# Side-chain changes in a minibinder against the RelE toxin

Target sequence: MSDPRTSHNPAGMKHEIILSPQARTQFHGLSAYNRAKIRNAIDLHLQYCPTAVSRSRIKRLRGLKKPQYRLRVDELRVFYDMEEGVVIIHGIVDKPHAGKWLAGAGEPS

Starting binder sequence: MYREIYELILEAGKYYSSEEDQNNFMLAVLDILLEAGILSGEDAIEIQSQSEDEYDKFMDVLEKILDKKEKEAQ

Modelled complex:
Amino acid sequence: MSDPRTSHNPAGMKHEIILSPQARTQFHGLSAYNRAKIRNAIDLHLQYCPTAVSRSRIKRLRGLKKPQYRLRVDELRVFYDMEEGVVIIHGIVDKPHAGKWLAGAGEPS
Amino acid sequence: MYREIYELILEAGKYYSSEEDQNNFMLAVLDILLEAGILSGEDAIEIQSQSEDEYDKFMDVLEKILDKKEKEAQ
Repeated sequence: MSDPRTSHNPAGMKHEIILSPQARTQFHGLSAYNRAKIRNAIDLHLQYCPTAVSRSRIKRLRGLKKPQYRLRVDELRVFYDMEEGVVIIHGIVDKPHAGKWLAGAGEPS
Repeated sequence: MYREIYELILEAGKYYSSEEDQNNFMLAVLDILLEAGILSGEDAIEIQSQSEDEYDKFMDVLEKILDKKEKEAQ
């Protein structure tokens, strides 16, 4: 019925967030607590400044065509790319599985 | 040659102590070695997947990879 309002709509540029099918499955497999943490981190770190080094635990990955970025959210890792105005999340995994995910899903340049 | 490359990188890295400087150094090392053809993209995936942003782990994995290349070149 009513239009859902974003909790923050500042005058700055806002990126659209898209989850790949794998990332969507991984997100839904998280506990409710971890889903809330990921949602908050996306809002805080990825909607406005997805490449801002000074704002977050964002790391740029090298030698890869995909993914090019990783965001650290406590024990969770979010692997993503950025296109014009859009953040594409490819994977959401916990720390013990992040290396294996990257080794299997990473595409070398 | 590969062992000497590792030892030069290890020595250069001693000049970077902050987390930010170490991160920049690790990225620069990957860029340089990929550009030079010393590391493949698969090597870069191995280093980045195993190091988890930790400088000491990065250097350990890099040493392992370069030592492996040294043995294969013999």

The target was RelE, the mRNA-degrading endonuclease of the bacterial RelBE toxin-antitoxin system. Its site combined basic strand residues (K59, R70), a loop (L61, R62, G63, L64), and a helix with the stretch following it (G99, L102, A103, G106, P108).

In the 74-residue starting binder, L27, L30, D31 and L34 of helix 2 gathered around target R62. Helix 3 presented E42, I45, Q48 and S49, and loop residue D53 paired with target K59 and R70. All structures and binding changes described here are computational predictions, not experimental observations. Each candidate was made from, and compared with, the best design up to that point, called the working design.

## Candidate 1: L34Q, E42Y, Q48E and S49N

With L34Q, E42Y, Q48E and S49N together, predicted affinity fell sharply. The original residues had touched the target's L61–G63 loop, its G99–A103 helix segment and P108. The variant could not be placed reliably, and no single change could be blamed. The starting binder remained the working design.

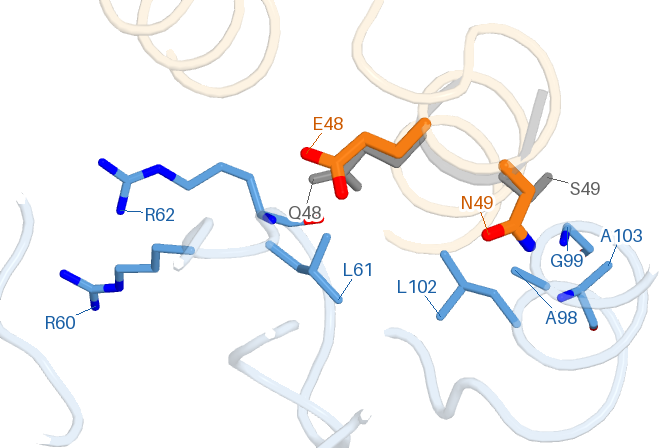
Q48E and S49N laid onto the earlier design's pose near target L61, R62, G99 and A103, with old side chains gray, new ones orange and target residues blue. The close-ups each come from a single predicted structure, whose polar contacts are dashed; a bond that most other predictions lack is treated as absent in the text.

## Candidate 2: L34I

L34I, in helix 2, left predicted affinity essentially unchanged. Leucine had touched target R62 and G63, whereas isoleucine reached only R62. A similar hydrocarbon beside the arginine apparently sufficed, but leucine stayed.

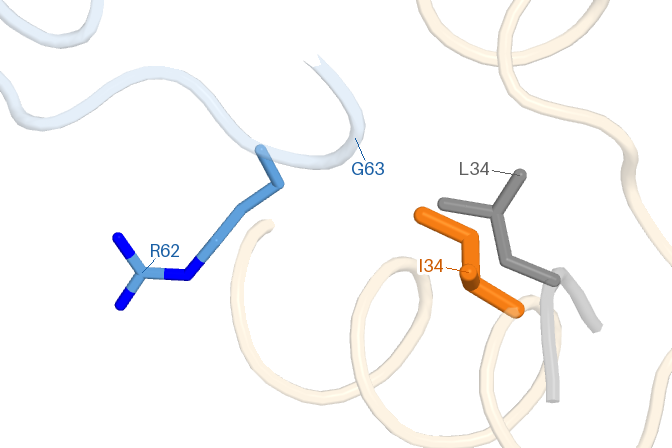
L34I beside target R62 and G63.

## Candidate 3: Q48D

Q48D, in helix 3, was predicted to destabilize the complex severely. Glutamine had rested against target L61 and R62 and hydrogen-bonded to the R62 backbone. Aspartate is shorter, charged and normally unable to donate a hydrogen bond, so it probably could not fill that role. No dependable pose emerged, and the change was dropped.

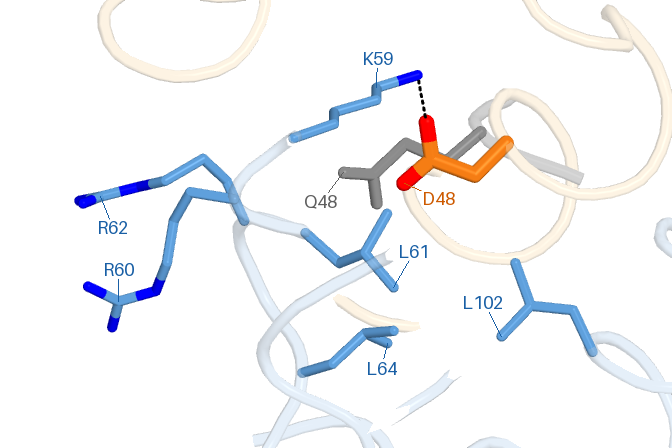
Q48D near target L61, R62 and L64.

## Candidate 4: I45L

Predicted affinity rose greatly with I45L. In helix 3, isoleucine had contacted target L64, G106 and P108; leucine kept these and added L102. Leucine branches farther from the backbone, which plausibly let the same volume fit this nonpolar patch better. This became the working design.

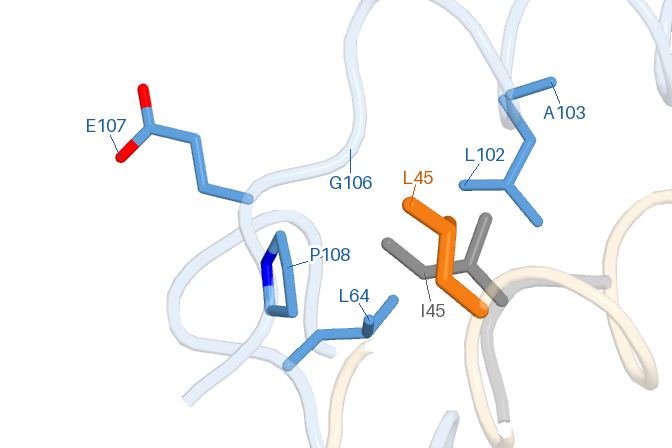
I45L among target L64, L102, G106 and P108.

## Candidate 5: L34N

L34N brought a steep fall in predicted affinity. Leucine's contacts with target R62 and G63 disappeared, and asparagine made no lasting replacement. Since isoleucine had been tolerated, the position seemed to need nonpolar bulk against the arginine's aliphatic stem. Leucine was retained.

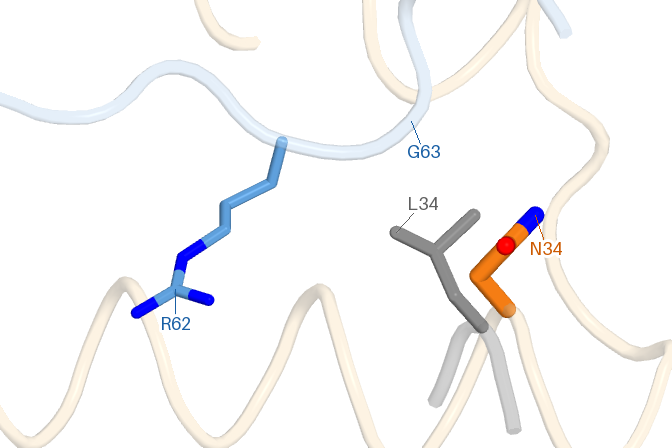
L34N next to target R62 and G63.

## Candidate 6: L45F

L45F was predicted to destabilize the complex greatly. Leucine had nestled among target L64, L102, G106 and P108, while the phenylalanine variant had no well-defined placement. The rigid ring was probably too large for the space, and it was rejected.

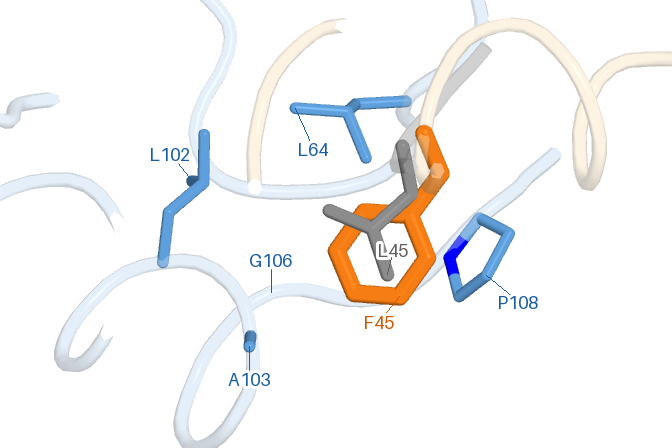
L45F facing target L64, L102, G106 and P108.

## Candidate 7: S49N

S49N alone lowered predicted affinity sharply. Serine in helix 3 had lain against target G99, L102 and A103. Glycine and alanine let a neighboring helix approach closely, likely leaving little room for asparagine. The binding mode became uncertain, and serine stayed.

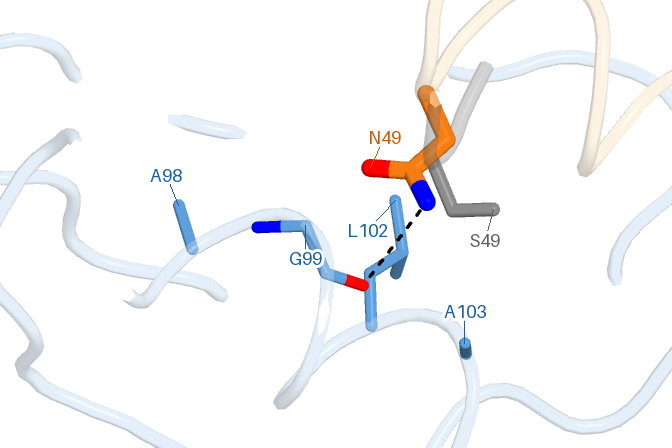
S49N against target G99, L102 and A103.

## Candidate 8: S49D

Predicted affinity also fell steeply with S49D. No credible pose replaced serine's fit against target G99, L102 and A103. Because neutral asparagine had fared similarly, size was a simpler explanation than charge. The change was discarded.

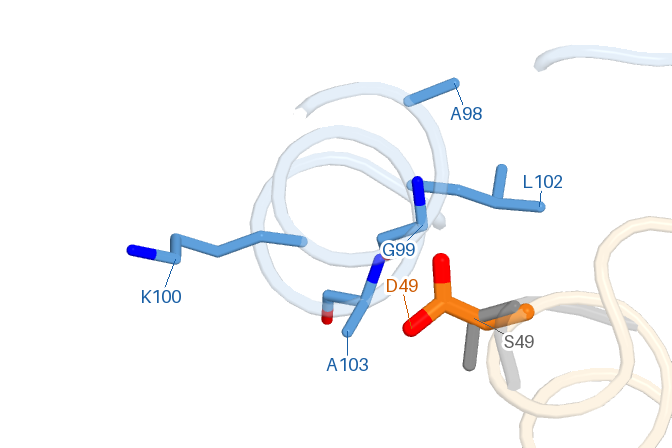
S49D laid onto the earlier design's pose near target G99, L102 and A103.

## Candidate 9: Q48M

Q48M was predicted to destabilize the complex substantially. Methionine touched target L61 and L64 but gave up glutamine's contact with R62, including the backbone hydrogen bond. Elsewhere, binder L27 gained target K59, while binder L30 lost R62 and binder D53 lost its K59 salt bridge. Nonpolar contact apparently could not replace the amide's anchoring, so glutamine remained.

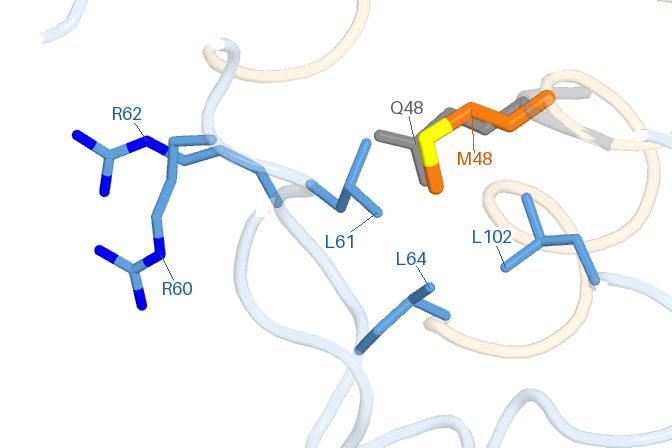
Q48M near target L61, R62 and L64.

## Candidate 10: G41K, L45V, Q48L and D53E

Combining G41K, L45V, Q48L and D53E made predicted affinity fall heavily. The set enlarged a glycine that had only grazed the target, shortened the leucine facing target L64 and L102, removed the amide bonded to R62, and lengthened the acid paired with K59 and R70. The complex could not be modelled with confidence, and the effects could not be separated. None was kept.

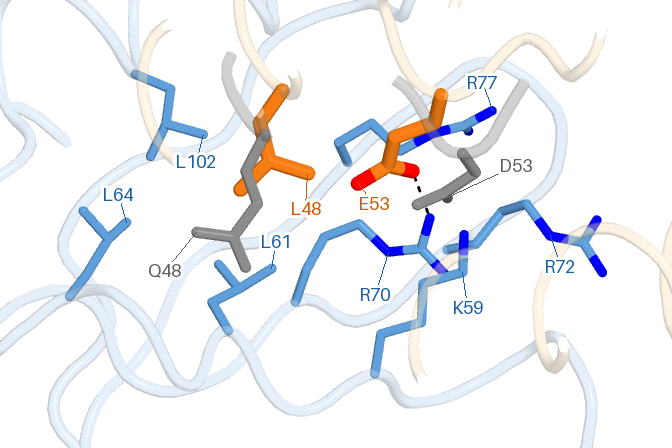
D53E and Q48L with target K59, L61, L64 and R70.

## Candidate 11: S49H

With S49H, predicted affinity dropped sharply. Serine had fitted against target G99, L102 and A103, but the histidine variant found no convincing position. A bulky ring faring like asparagine and aspartate strengthened the inference that space was tight. Serine stayed.

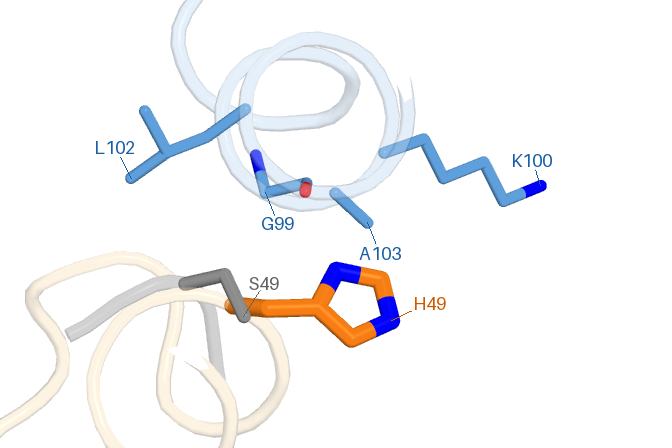
S49H facing target G99, L102 and A103.

## Candidate 12: I9V

I9V was predicted to stabilize the complex. Neither side chain at this helix 1 position made lasting contact with the target. Binder L27 gained target K59 and binder L45 lost P108, but these shifts did not clearly explain the result. The candidate became the working design.

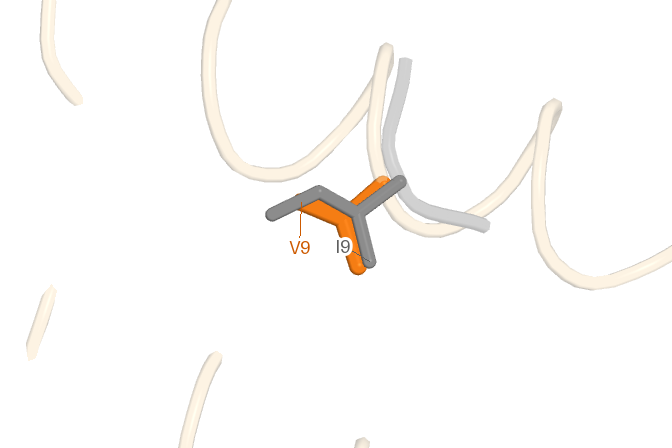
I9V, with no target residue close enough to be drawn.

## Candidate 13: L45I

Restoring isoleucine through L45I caused a large fall in predicted affinity. The side chain kept target L64 and G106 and picked up P108, but lost L102; binder L34 also gained target G63. This mirrored candidate 4 and suggested that reaching L102 mattered more than touching P108. Leucine was kept.

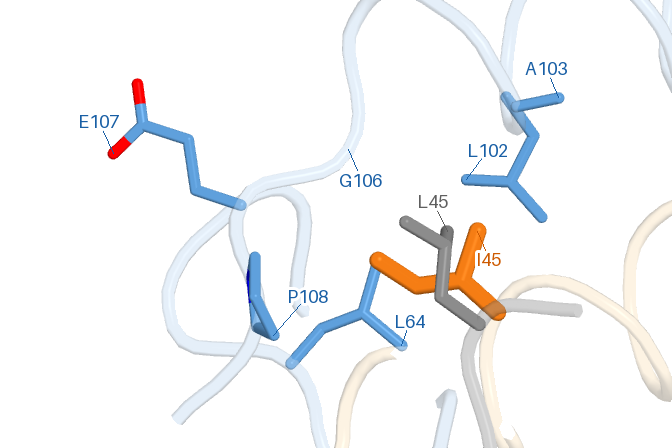
L45I among target L64, L102, G106 and P108.

## Candidate 14: S40T, A44S, E52D and V61T

Predicted affinity rose when S40T, A44S, E52D and V61T were made together. In helix 3, alanine 44 had only brushed target R62 and G63, whereas serine hydrogen-bonded to the R62 backbone. In the following loop, E52 had lacked a stable partner, while D52 formed a salt bridge with target R77 and lay against K95. Binder positions 40 (loop) and 61 (helix 4) had no persistent target contact before or after.

Binder E20 also met target R55, and binder S49 traded its L102 contact for a hydrogen bond to the target's A103 backbone. The new polar interactions plausibly helped, though no change was tested alone. All four entered the working design.

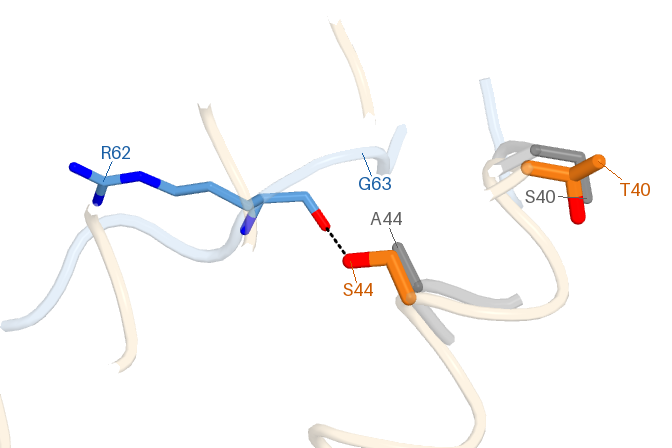
A44S and S40T, with target R62 and G63.

## Candidate 15: S44M

S44M was predicted to destabilize the complex markedly. Methionine lay against target R62 and G63 but lacked serine's hydrogen bond. Binder L30 and L34 lost R62, and L27 lost K59, although binder S49 and D53 gained contact with target L102 and K59, respectively. The longer side chain may have pushed helix 2 away from the target. Serine was retained.

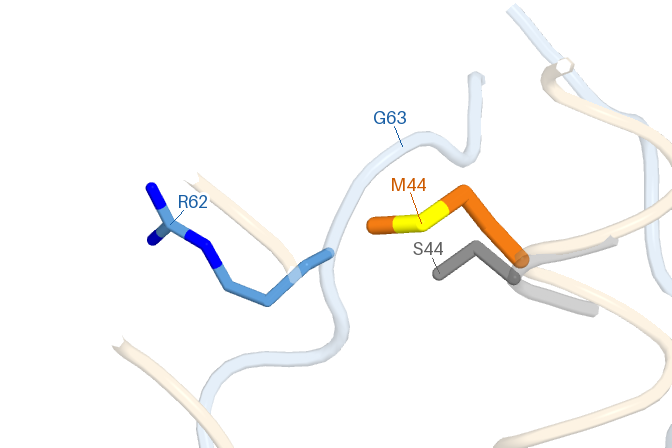
S44M beside target R62 and G63.

## Candidate 16: E20N

Predicted affinity hardly moved with E20N. Glutamate in helix 2 had rested against target R55, while asparagine only skimmed R55 and S56. That contact seemed to contribute little, and the working design stood.

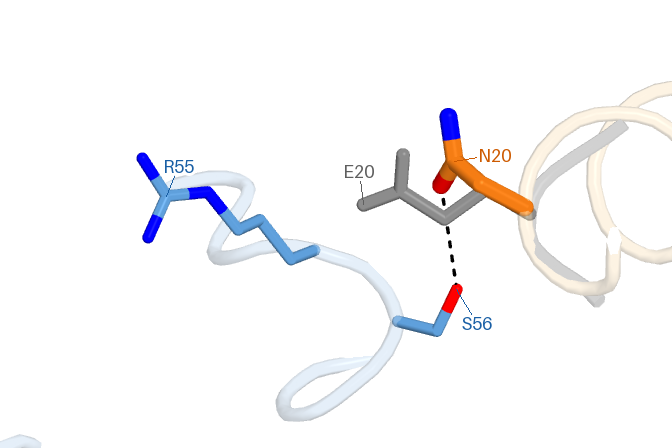
E20N near target R55 and S56.

## Candidate 17: D53E

D53E on its own lowered predicted affinity. Aspartate had formed salt bridges with target K59, R70 and R72; glutamate paired with R70 and R77 instead. Binder D52 lost its own R77 bridge, and binder S49 exchanged its A103 hydrogen bond for contact with target L102. The extra methylene probably misplaced the charge within this basic cluster, so aspartate stayed.

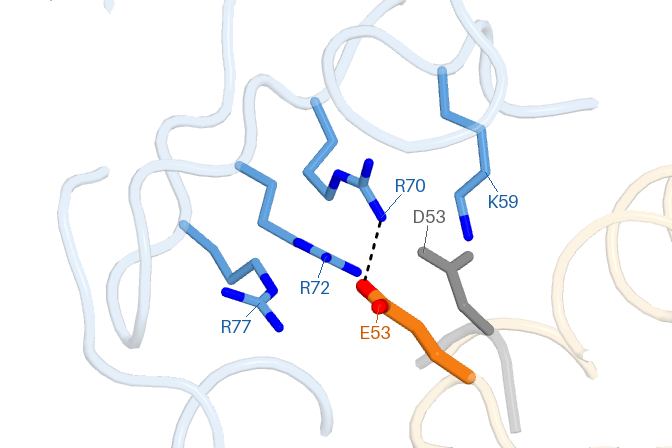
D53E among target K59, R70, R72 and R77.

## Candidate 18: N23L

N23L was predicted to leave the complex about as stable as before. Asparagine in helix 2 had made only glancing contact with target R55, and leucine settled against S56. Binder D53 drew against target K59, while binder S49 again swapped its A103 hydrogen bond for L102. These exchanges offered no evident net benefit, and the change was not adopted.

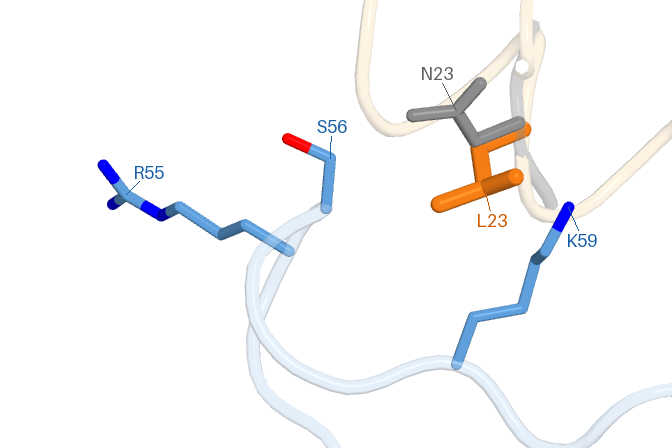
N23L near target R55, S56 and K59.

## Candidate 19: D31N

Predicted affinity fell greatly with D31N. Aspartate in helix 2 had lain against target R62 and formed a salt bridge with it. Asparagine, similar in size but neutral, held no lasting contact, which pointed to the charge as the important feature. A new contact between binder L45 and target A103 did not compensate, and aspartate remained.

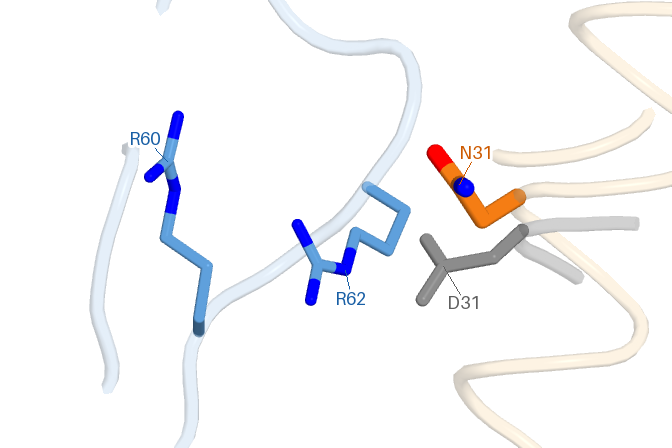
D31N beside target R60 and R62.

## The resulting design

Candidate 14 was the best overall, carrying I9V, S40T, A44S, I45L, E52D and V61T. Its predicted affinity was far above that of the starting binder, and its interface was modelled with confidence.

Final binder sequence: MYREIYELVLEAGKYYSSEEDQNNFMLAVLDILLEAGILTGEDSLEIQSQSDDEYDKFMDTLEKILDKKEKEAQ

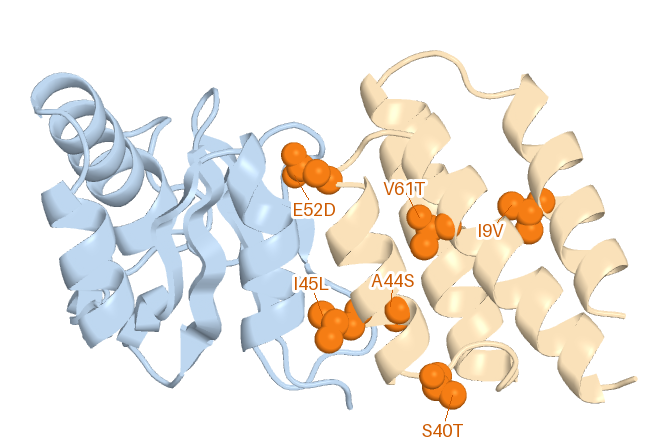
The whole final complex, with the target pale blue, the binder pale orange and side chains that differ from the start as orange spheres.

## What the predictions favored against RelE

The predictions favored surrounding target R62 with complementary chemistry: a negative charge at binder position 31, nonpolar side chains at 27, 30 and 34, and hydrogen bonds to its backbone from Q48 and S44. Leucine or isoleucine served at 34, while 27 and 30 were never varied. Neutralizing D31, making 34 polar, replacing Q48 or putting methionine at 44 was disfavored.

Against target L64 and L102, shape mattered: binder position 45 did best with leucine, and much worse with isoleucine or phenylalanine. Facing target G99 and A103, binder position 49 favored small serine over every larger side chain tried.

The target's basic surface suited well-placed acids, with aspartate preferred over glutamate at binder position 53 for K59, R70 and R72. In the final model, binder D52, E19 and E54 also paired with target R77, R72 and K95, respectively, though their individual value was untested. The changes tried at binder positions 20 and 23 mattered little. Overall, the predictions favored keeping the grip on R62 and avoiding extra bulk along the binding face of helix 3.